# Recognition of MlaB by a nanobody

The target is MlaB, a lipid asymmetry maintenance protein from Enterobacteriaceae. The site is a largely helical surface, bordered by loops, where aliphatic and aromatic side chains lie among polar and charged ones.

Target sequence: MSASLRWARQGETLNLEGVLEEQTLRPLWDARAEVSRDLRYIALQGLERVDTAGLALLVHLVALASSSGQSVTISGVSPSLQTLARLYNLPSGAFPTDGL

Starting nanobody: QVQLQESGGGLVQPGSSLRLSCAASGFGFDLIVLHWVRQAPGKGPEWVSIINWFGGYTNYATSVKGRFSISRDNPSKTLYLQMNSLRPEDSAVYYCARESRTAGYSGPLDLDDYYRGQGTQVTVSS

Folding the sequences together gives this model.
Amino acid sequence: MSASLRWARQGETLNLEGVLEEQTLRPLWDARAEVSRDLRYIALQGLERVDTAGLALLVHLVALASSSGQSVTISGVSPSLQTLARLYNLPSGAFPTDGL
Amino acid sequence: QVQLQESGGGLVQPGSSLRLSCAASGFGFDLIVLHWVRQAPGKGPEWVSIINWFGGYTNYATSVKGRFSISRDNPSKTLYLQMNSLRPEDSAVYYCARESRTAGYSGPLDLDDYYRGQGTQVTVSS
């Protein structure tokens, strides 16, 4: 078993684990409307790898939650993911981290 | 994974407008940053424009800024390039492209760092 993505909602928090990449993310993408409802926190501490498609999915989830009036905070951002976000020059509102 | 096909090119006079389209099929259109890249005969490739996943960030090469407009429609899986005030130096094959995996935004442009369609020819001639 080469790679997998797992996720769970606990209240207003979405926890992601494993690999968030183009080849693993489709089930989460398909569920994005449900997953983003009342979403306030996205916790990435369990992620092992993320690619540019994975970053795009996170940006989409933030946008979906924001369109319903929610403010989202992303935590557990790895150095590699921060580098990807910087490469795309994402404004803080599109990828809102807590600095930790 | 996503397959890209460009269309809308043609032969036009200087000052004309054209709208290029890029139809996508397969999974993942909403998840890719998209580019327009062009290549004139006997010249190296030239990056033209970028658009992010939602269209909230766009940028353009200095040579086309103010004349070209990139847009995308995610429901129809289509990328567009509106080209106004065309000049002879805009003549090229235009490609709709996604980065292959690690291309980034810096360094010399290399078409092999992109997945792209077959291209559509734009010729601007008086």
């Amino acid at each position: 078993m080469s790679a997998s993505l797992r996720w769970a909602r606990q209240g207003e928090t979405l926890n992601l684990e494993g690999v968030l990449e183009e080849q693993t993310l489709r089930p989460l993408w398909d569920a994005r409307a449900e997953v983003s409802r009342d979403l306030r926190y996205i916790a990435l501490q369990g992620l092992e790898r993320v690619d540019t498609a994975g970053l795009a999915l996170l940006v989409h989830l933030v946008a979906l939650a924001s369109s319903s009036g929610q403010s989202v905070t992303i935590s557990g951002v790895s150095p590699s993911l921060q580098t990807l976000a910087r490469l795309y020059n994402l404004p803080s509102g599109a990828f809102p981290t807590d600095g930790l | 994974q996503v397959q890209l096909q460009e269309s809308g090119g043609g032969l036009v006079q200087p000052g004309s407008s054209l709208r290029l389209s890029c139809a996508a099929s397969g999974f993942g259109f909403d998840l890719i940053v998209l580019h327009w890249v062009r290549q004139a005969p006997g010249k190296g490739p030239e990056w033209v424009s970028i658009i992010n996943w939602f269209g909230g960030y766009t940028n353009y090469a200095t040579s086309v800024k103010g004349r070209f407009s990139i847009s995308r429609d995610n429901p129809s899986k289509t990328l567009y390039l509106q080209m106004n005030s065309l000049r002879p130096e805009d003549s090229a094959v235009y490609y709709c492209a996604r980065e292959s995996r690690t291309a980034g935004y810096s360094g010399p442009l290399d078409l092999d760092d992109y997945y792209r369609g077959q291209g559509t020819q734009v010729t601007v001639s008086s």

Every structure and binding effect described here is predicted by computation, not measured. Residues are numbered sequentially along each chain, not by an antibody scheme. Each step mutates the working design, the best nanobody so far, in its binding loops CDR1, CDR2 or CDR3.

## 1. Positions 31 and 32

In CDR1, leucine 31 changes to phenylalanine and isoleucine 32 to tyrosine. The starting nanobody cannot be placed reliably on MlaB, so none of its residues has assignable contacts. Predicted affinity falls. The bulkier, aromatic variant has no dependable pose either.

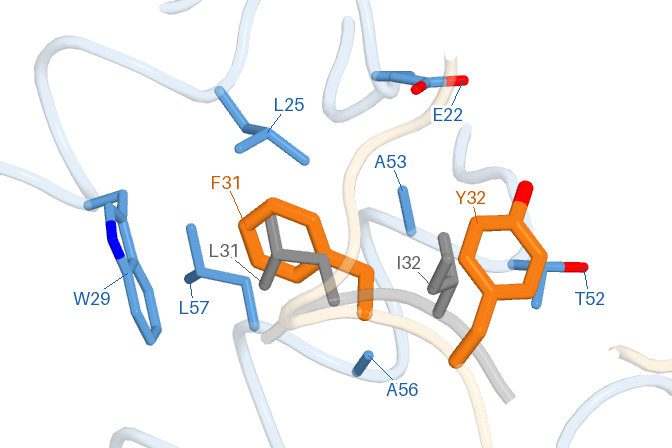
Leucine 31 to phenylalanine and isoleucine 32 to tyrosine, with old side chains gray, new ones orange and target residues, including Leu25 and Trp29, blue. Each close-up shows one of several predicted models, with close polar atoms joined by dashes; only those that persist from model to model count as bonds in the text.

## 2. Positions 31 and 53

Leucine 31 to phenylalanine is now paired with tryptophan 53 to tyrosine, a smaller aromatic in CDR2. The pair is predicted to destabilize the complex. Placement remains uncertain, leaving the cause open.

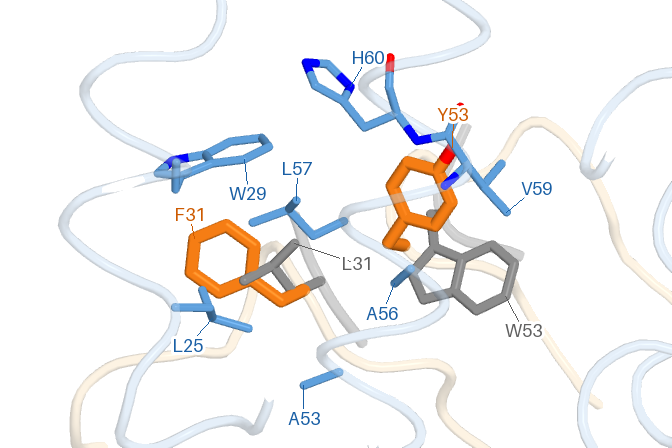
Leucine 31 to phenylalanine and tryptophan 53 to tyrosine, near target Trp29, Ala56 and Val59.

## 3. Positions 30 and 32

Aspartate 30 to glycine removes a charge from CDR1, and isoleucine 32 to phenylalanine adds a ring. Predicted affinity decreases, with no trustworthy structure to explain why.

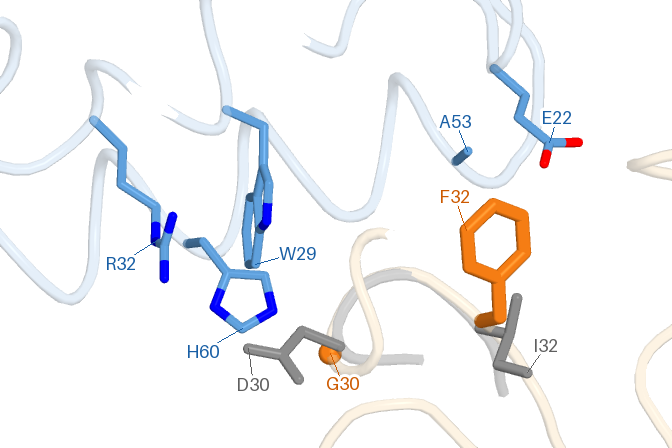
Aspartate 30 to glycine and isoleucine 32 to phenylalanine, near target Glu22, Trp29 and His60.

## 4. Positions 99 and 105

CDR3 receives glutamate 99 to proline and tyrosine 105 to serine. Predicted affinity is essentially unchanged and the pose is still unresolved, so neither mutation is kept.

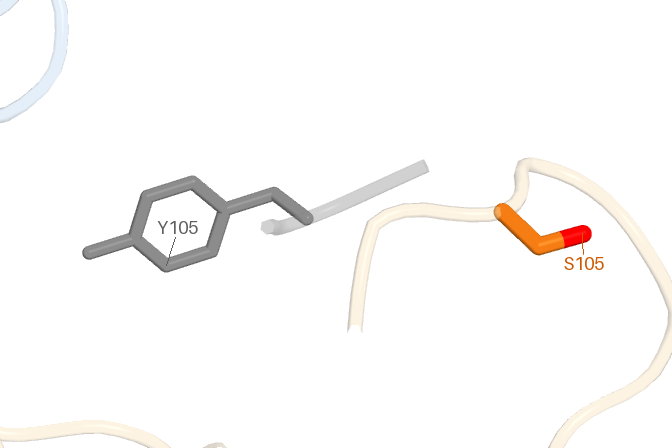
Tyrosine 105 to serine, with the old nanobody overlaid on the new pose and no target residue nearby.

## 5. Positions 34 and 54

This step combines leucine 34 to methionine in CDR1 with phenylalanine 54 to aspartate in CDR2. Together they are predicted to destabilize the complex. No reliable contacts account for the loss.

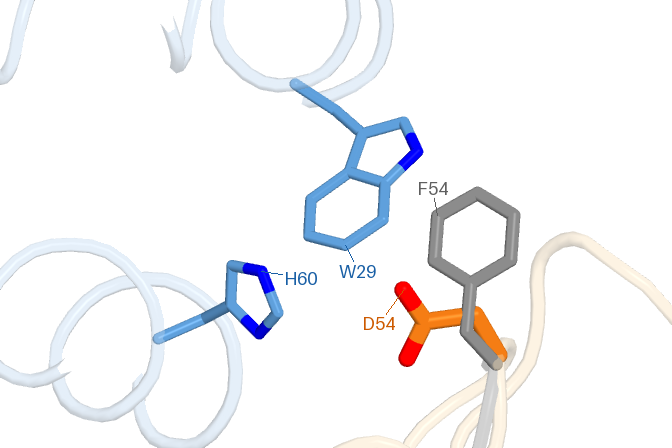
Phenylalanine 54 to aspartate near target Trp29 and His60, with the old nanobody overlaid on the new pose.

## 6. Positions 30 and 33

Aspartate 30 to leucine and valine 33 to phenylalanine make CDR1 more hydrophobic. Predicted affinity falls, and the added nonpolar surface does not settle the pose.

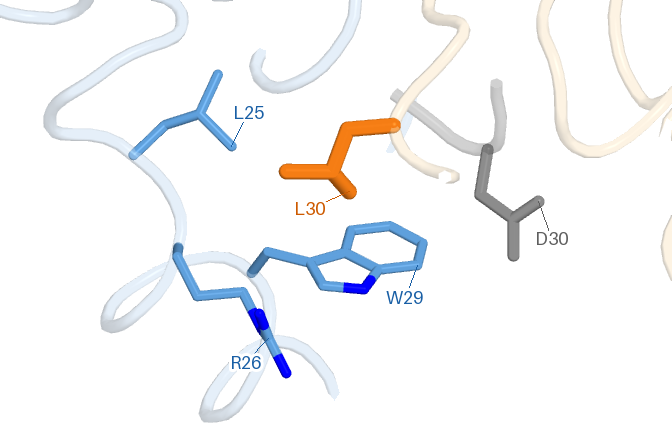
Aspartate 30 to leucine near target Leu25, Arg26 and Trp29, with the old nanobody overlaid on the new pose.

## 7. Positions 27 and 105

Phenylalanine 27 to aspartate and tyrosine 105 to isoleucine take aromatic rings out of CDR1 and CDR3. The result is a decrease in predicted affinity, again without a defined interface.

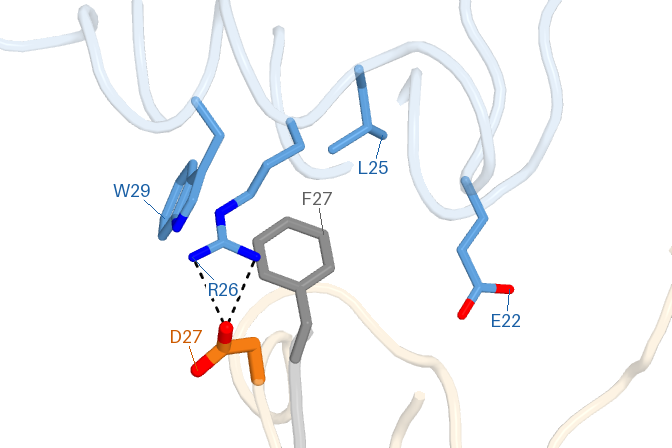
Phenylalanine 27 to aspartate, near target Glu22, Leu25, Arg26 and Trp29.

## 8. Positions 33 and 54

Valine 33 to lysine and phenylalanine 54 to methionine put flexible side chains in CDR1 and CDR2. They are predicted to destabilize the complex, whose geometry stays uncertain.

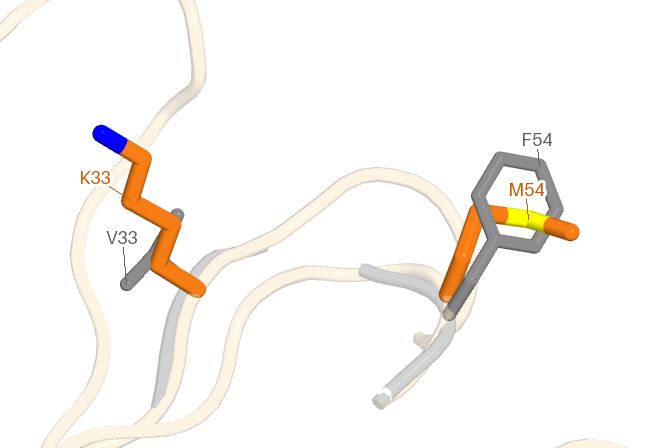
Valine 33 to lysine and phenylalanine 54 to methionine, with the old nanobody overlaid on the new pose and no target residue nearby.

## 9. Positions 27 and 31

CDR1 takes on positive charge through phenylalanine 27 to arginine and leucine 31 to arginine. Predicted affinity falls and no clear pose emerges. The starting nanobody remains the working design.

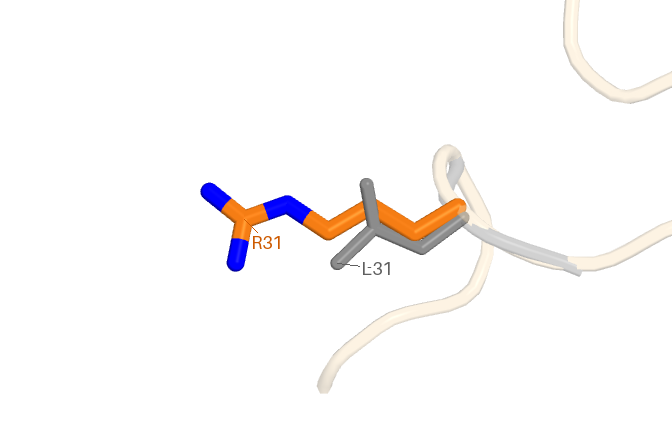
Leucine 31 to arginine, with the old nanobody overlaid on the new pose and no target residue nearby.

## 10. Positions 102 and 109

Threonine 102 to serine and leucine 109 to isoleucine are conservative mutations of CDR3 residues whose contacts are undefined. Predicted affinity rises, and this variant becomes the working design.

The nanobody now has a definable pose, yet neither new residue touches MlaB consistently. The benefit may be indirect, perhaps through the shape of CDR3, and cannot be assigned to either mutation.

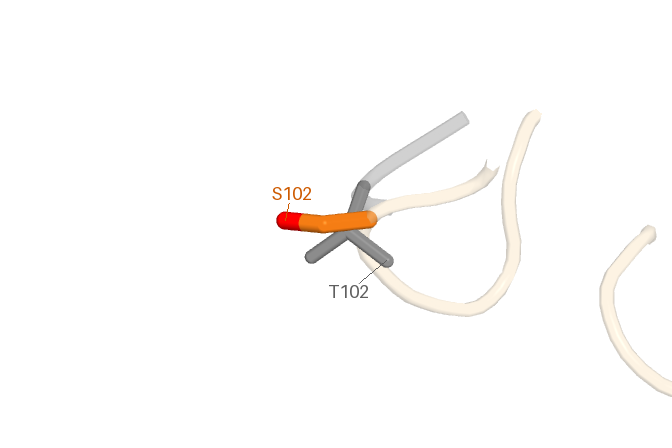
Threonine 102 to serine, with no target residue close enough to show.

## 11. Positions 28 and 54

Glycine 28 to isoleucine in CDR1 accompanies phenylalanine 54 to aspartate in CDR2. Gly28 has no persistent contact, while Phe54 rests against target Val59 and Leu90. Predicted affinity increases greatly, and both mutations are carried forward.

Ile28 lies against target Arg26 and Trp29, whereas Asp54 has no lasting partner. The pose shifts: nanobody Phe27 leaves target Leu25, Arg26 and Trp29, nanobody Ile32 meets target Glu22, and nanobody Asn52 meets target Tyr88. A branched hydrocarbon plausibly suits the indole of Trp29 and the aliphatic stem of Arg26. The mutations are not separated, however, and Asp54 also appears in the unfavorable pair of step 5.

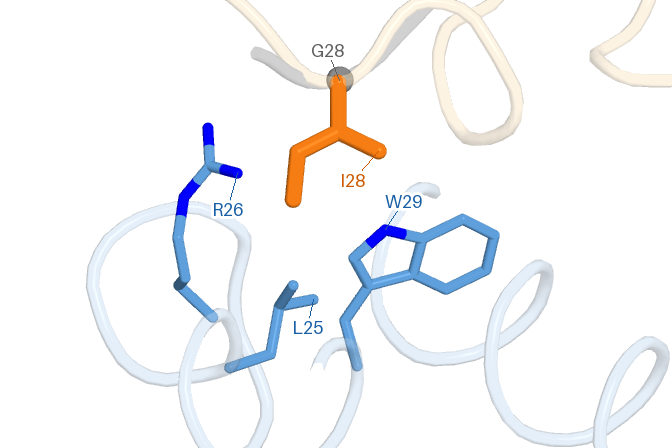
Glycine 28 to isoleucine, near target Leu25, Arg26 and Trp29.

## 12. Positions 53 and 102

The mutations are tryptophan 53 to aspartate and serine 102 to glycine. Trp53 spans target Thr52, Leu55, Ala56, Tyr88 and Leu90; Ser102 has no regular partner. The pair is predicted to destabilize the complex severely and is dropped.

Asp53 retains only target Ala56. Gly102 forms backbone hydrogen bonds with target Thr52, but these do not compensate. A short carboxylate is probably a poor substitute for a broad indole on this mostly nonpolar patch.

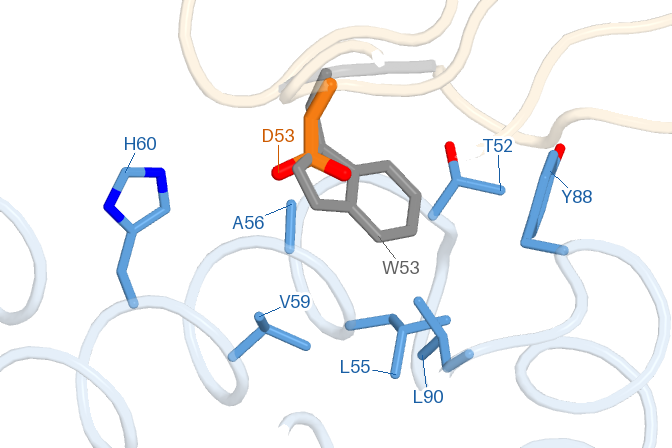
Tryptophan 53 to aspartate, near target Thr52, Leu55, Ala56, Tyr88 and Leu90.

## 13. Positions 53 and 57

Tryptophan 53 to aspartate is combined with tyrosine 57 to phenylalanine, also in CDR2. Trp53 covers the patch just described, and Tyr57 leans on target Tyr88. Predicted affinity falls steeply, so the working design stands.

This variant can no longer be placed reliably. Replacing Trp53, the mutation shared with step 12, is the likelier cause, although losing the Tyr57 hydroxyl may contribute.

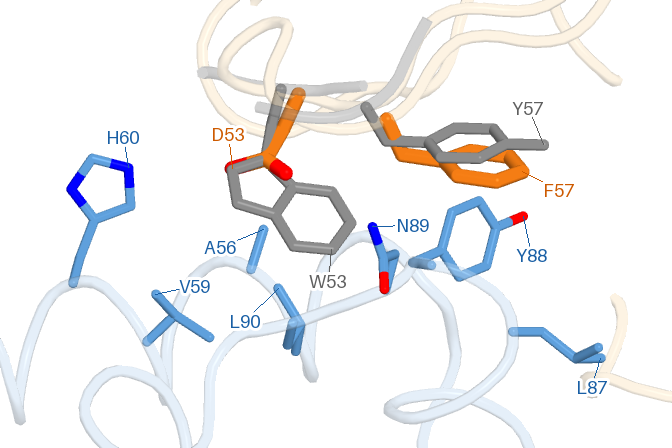
Tryptophan 53 to aspartate and tyrosine 57 to phenylalanine, near target Ala56, Tyr88 and Leu90.

## 14. Positions 53 and 105

Tryptophan 53 to tyrosine changes the ring over the same patch, while tyrosine 105 to aspartate alters a CDR3 residue that only grazes target Leu87. A large decrease in predicted affinity follows, and neither is retained.

Tyr53 contacts target Ala56, Val59 and Leu90 but misses Thr52, Leu55 and Tyr88. Asp105 makes no sustained contact, and nanobody Tyr57 gains target Asn89. Aromatic character alone seems insufficient at position 53, where the reach of the indole may matter, though the new charge at 105 could share responsibility.

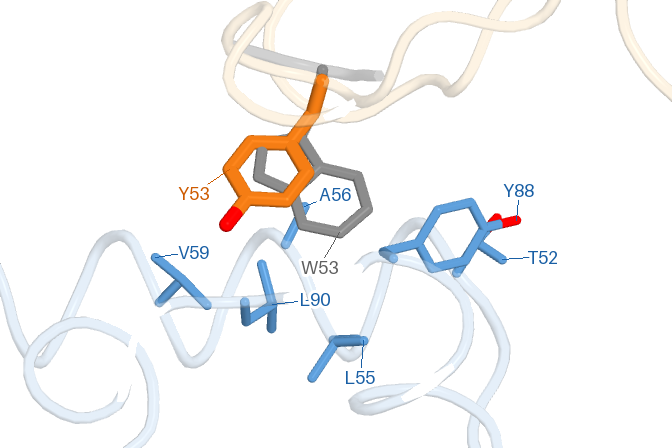
Tryptophan 53 to tyrosine, near target Leu55, Ala56, Val59, Tyr88 and Leu90.

## 15. Positions 28 and 30

In CDR1, isoleucine 28 changes to asparagine and aspartate 30 to methionine. Both old residues touch target Trp29, and Ile28 also touches target Arg26. The mutations are predicted to destabilize the complex strongly and are discarded.

Met30 still meets Trp29, but Asn28 disengages. Nanobody Leu31, Asn52 and Trp53 lose target Leu57, Tyr88 and Thr52, respectively, although nanobody Glu99 gains a hydrogen bond to Tyr88. Together with step 11, this suggests that a nonpolar side chain at position 28 helps seat the wider interface.

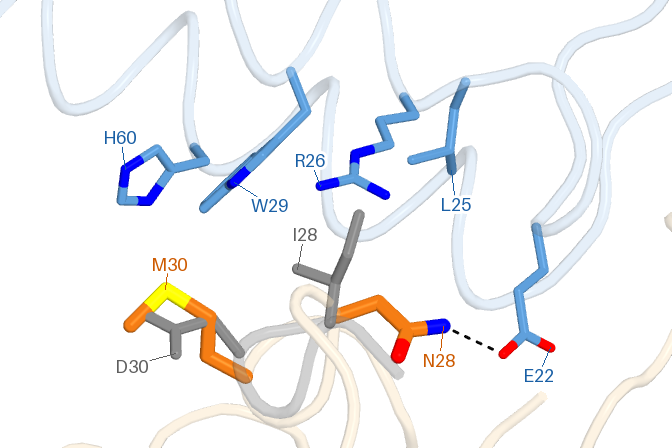
Isoleucine 28 to asparagine and aspartate 30 to methionine, near target Arg26 and Trp29.

## 16. Positions 31 and 105

This step introduces leucine 31 to proline and tyrosine 105 to proline. Leu31 nestles among target Leu25, Trp29, Ala53, Ala56 and Leu57, while Tyr105 brushes target Leu87. Predicted affinity decreases sharply, leaving the working design unchanged.

In a shifted pose, Pro31 only skims target Trp29, Ala53 and Ala56, and Pro105 scarcely reaches target Glu48. Nanobody Asn52 and Trp53 again lose target Tyr88 and Thr52, respectively, and the Glu99 hydrogen bond reappears. Proline probably cannot fill the space that leucine occupies, and either proline could distort its loop.

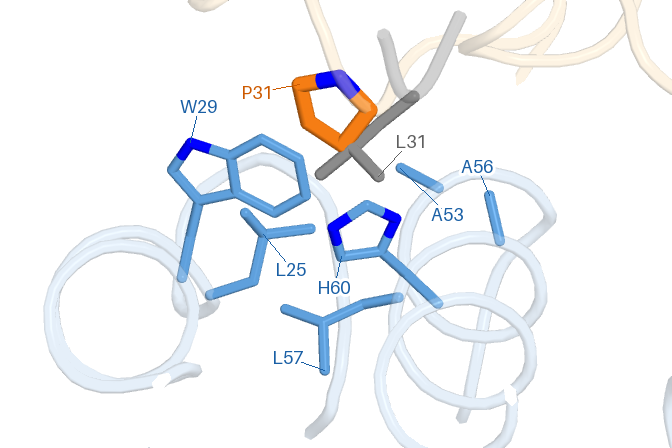
Leucine 31 to proline, near target Leu25, Trp29, Ala53, Ala56 and Leu57.

## 17. Positions 52 and 98

Asparagine 52 to tyrosine in CDR2 is paired with arginine 98 to asparagine in CDR3. Asn52 lies against target Tyr88, and Arg98 forms a salt bridge with target Glu22. The pair is predicted to stabilize the complex and enters the working design.

Tyr52 both packs against target Tyr88 and hydrogen-bonds to its backbone, while Asn98 has no consistent contact. As the pose shifts, hydrogen bonds form from the nanobody's Gly26 backbone to target Arg26, from its Glu99 to target Tyr88, and from its Arg101 backbone to that of target Thr52. Nanobody Ile32 releases target Glu22, and nanobody Tyr57 releases Tyr88. The new bonds may outweigh the lost salt bridge, but either mutation could drive the rearrangement.

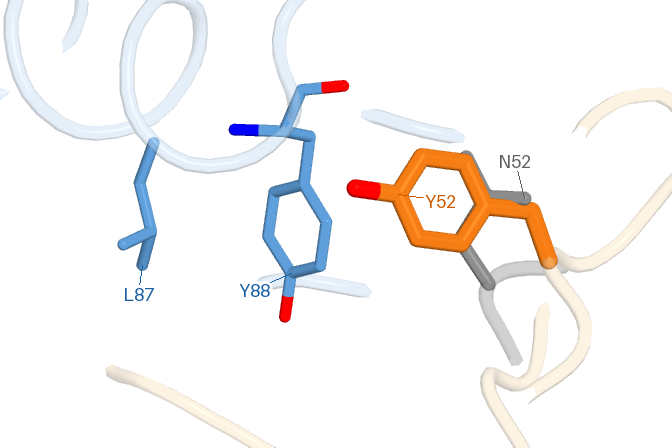
Asparagine 52 to tyrosine, near target Leu87 and Tyr88.

## What MlaB asks of a binder

The best design of the series combines the mutations of steps 10, 11 and 17. Its predicted affinity is far above that of the start, and its interface is modelled with confidence.

Final nanobody: QVQLQESGGGLVQPGSSLRLSCAASGFIFDLIVLHWVRQAPGKGPEWVSIIYWDGGYTNYATSVKGRFSISRDNPSKTLYLQMNSLRPEDSAVYYCANESRSAGYSGPIDLDDYYRGQGTQVTVSS

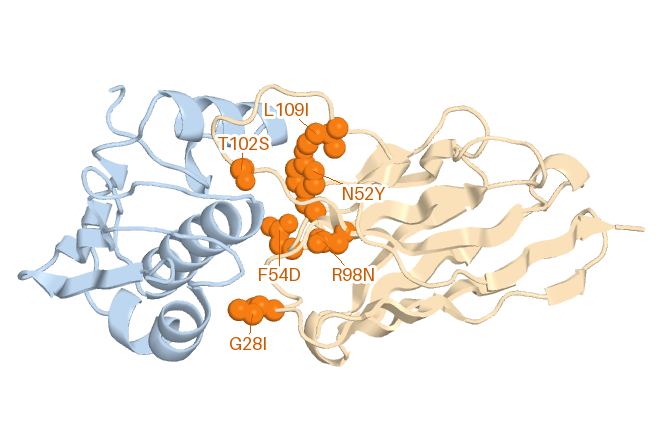
The final complex, with MlaB pale blue, the nanobody pale orange and side chains that differ from the start as orange spheres.

The predictions favor a hydrophobic center on the nanobody: branched Ile28 against target Arg26 and Trp29, aliphatic Leu31 among target Leu25, Trp29 and Leu57, and the large indole of Trp53 reaching from target Thr52 to Leu90.

They also favor surrounding target Tyr88, with packing from nanobody Val33 and Arg101 and with Tyr52 and Glu99, which both pack and hydrogen-bond. In CDR3, Arg101 and Ala103 pair their backbones with target Thr52 and Val50, and both lie against target Leu84. A hydrophobic residue at nanobody position 54 and the salt bridge from position 98 appear dispensable.

The predictions disfavor variants with a polar residue at nanobody position 28, proline, arginine or phenylalanine at 31, or aspartate or tyrosine at 53. Because all mutations come in pairs, these preferences are inferences. In the modelled complexes, an added hydrogen bond does not rescue a variant that gives up the central packing.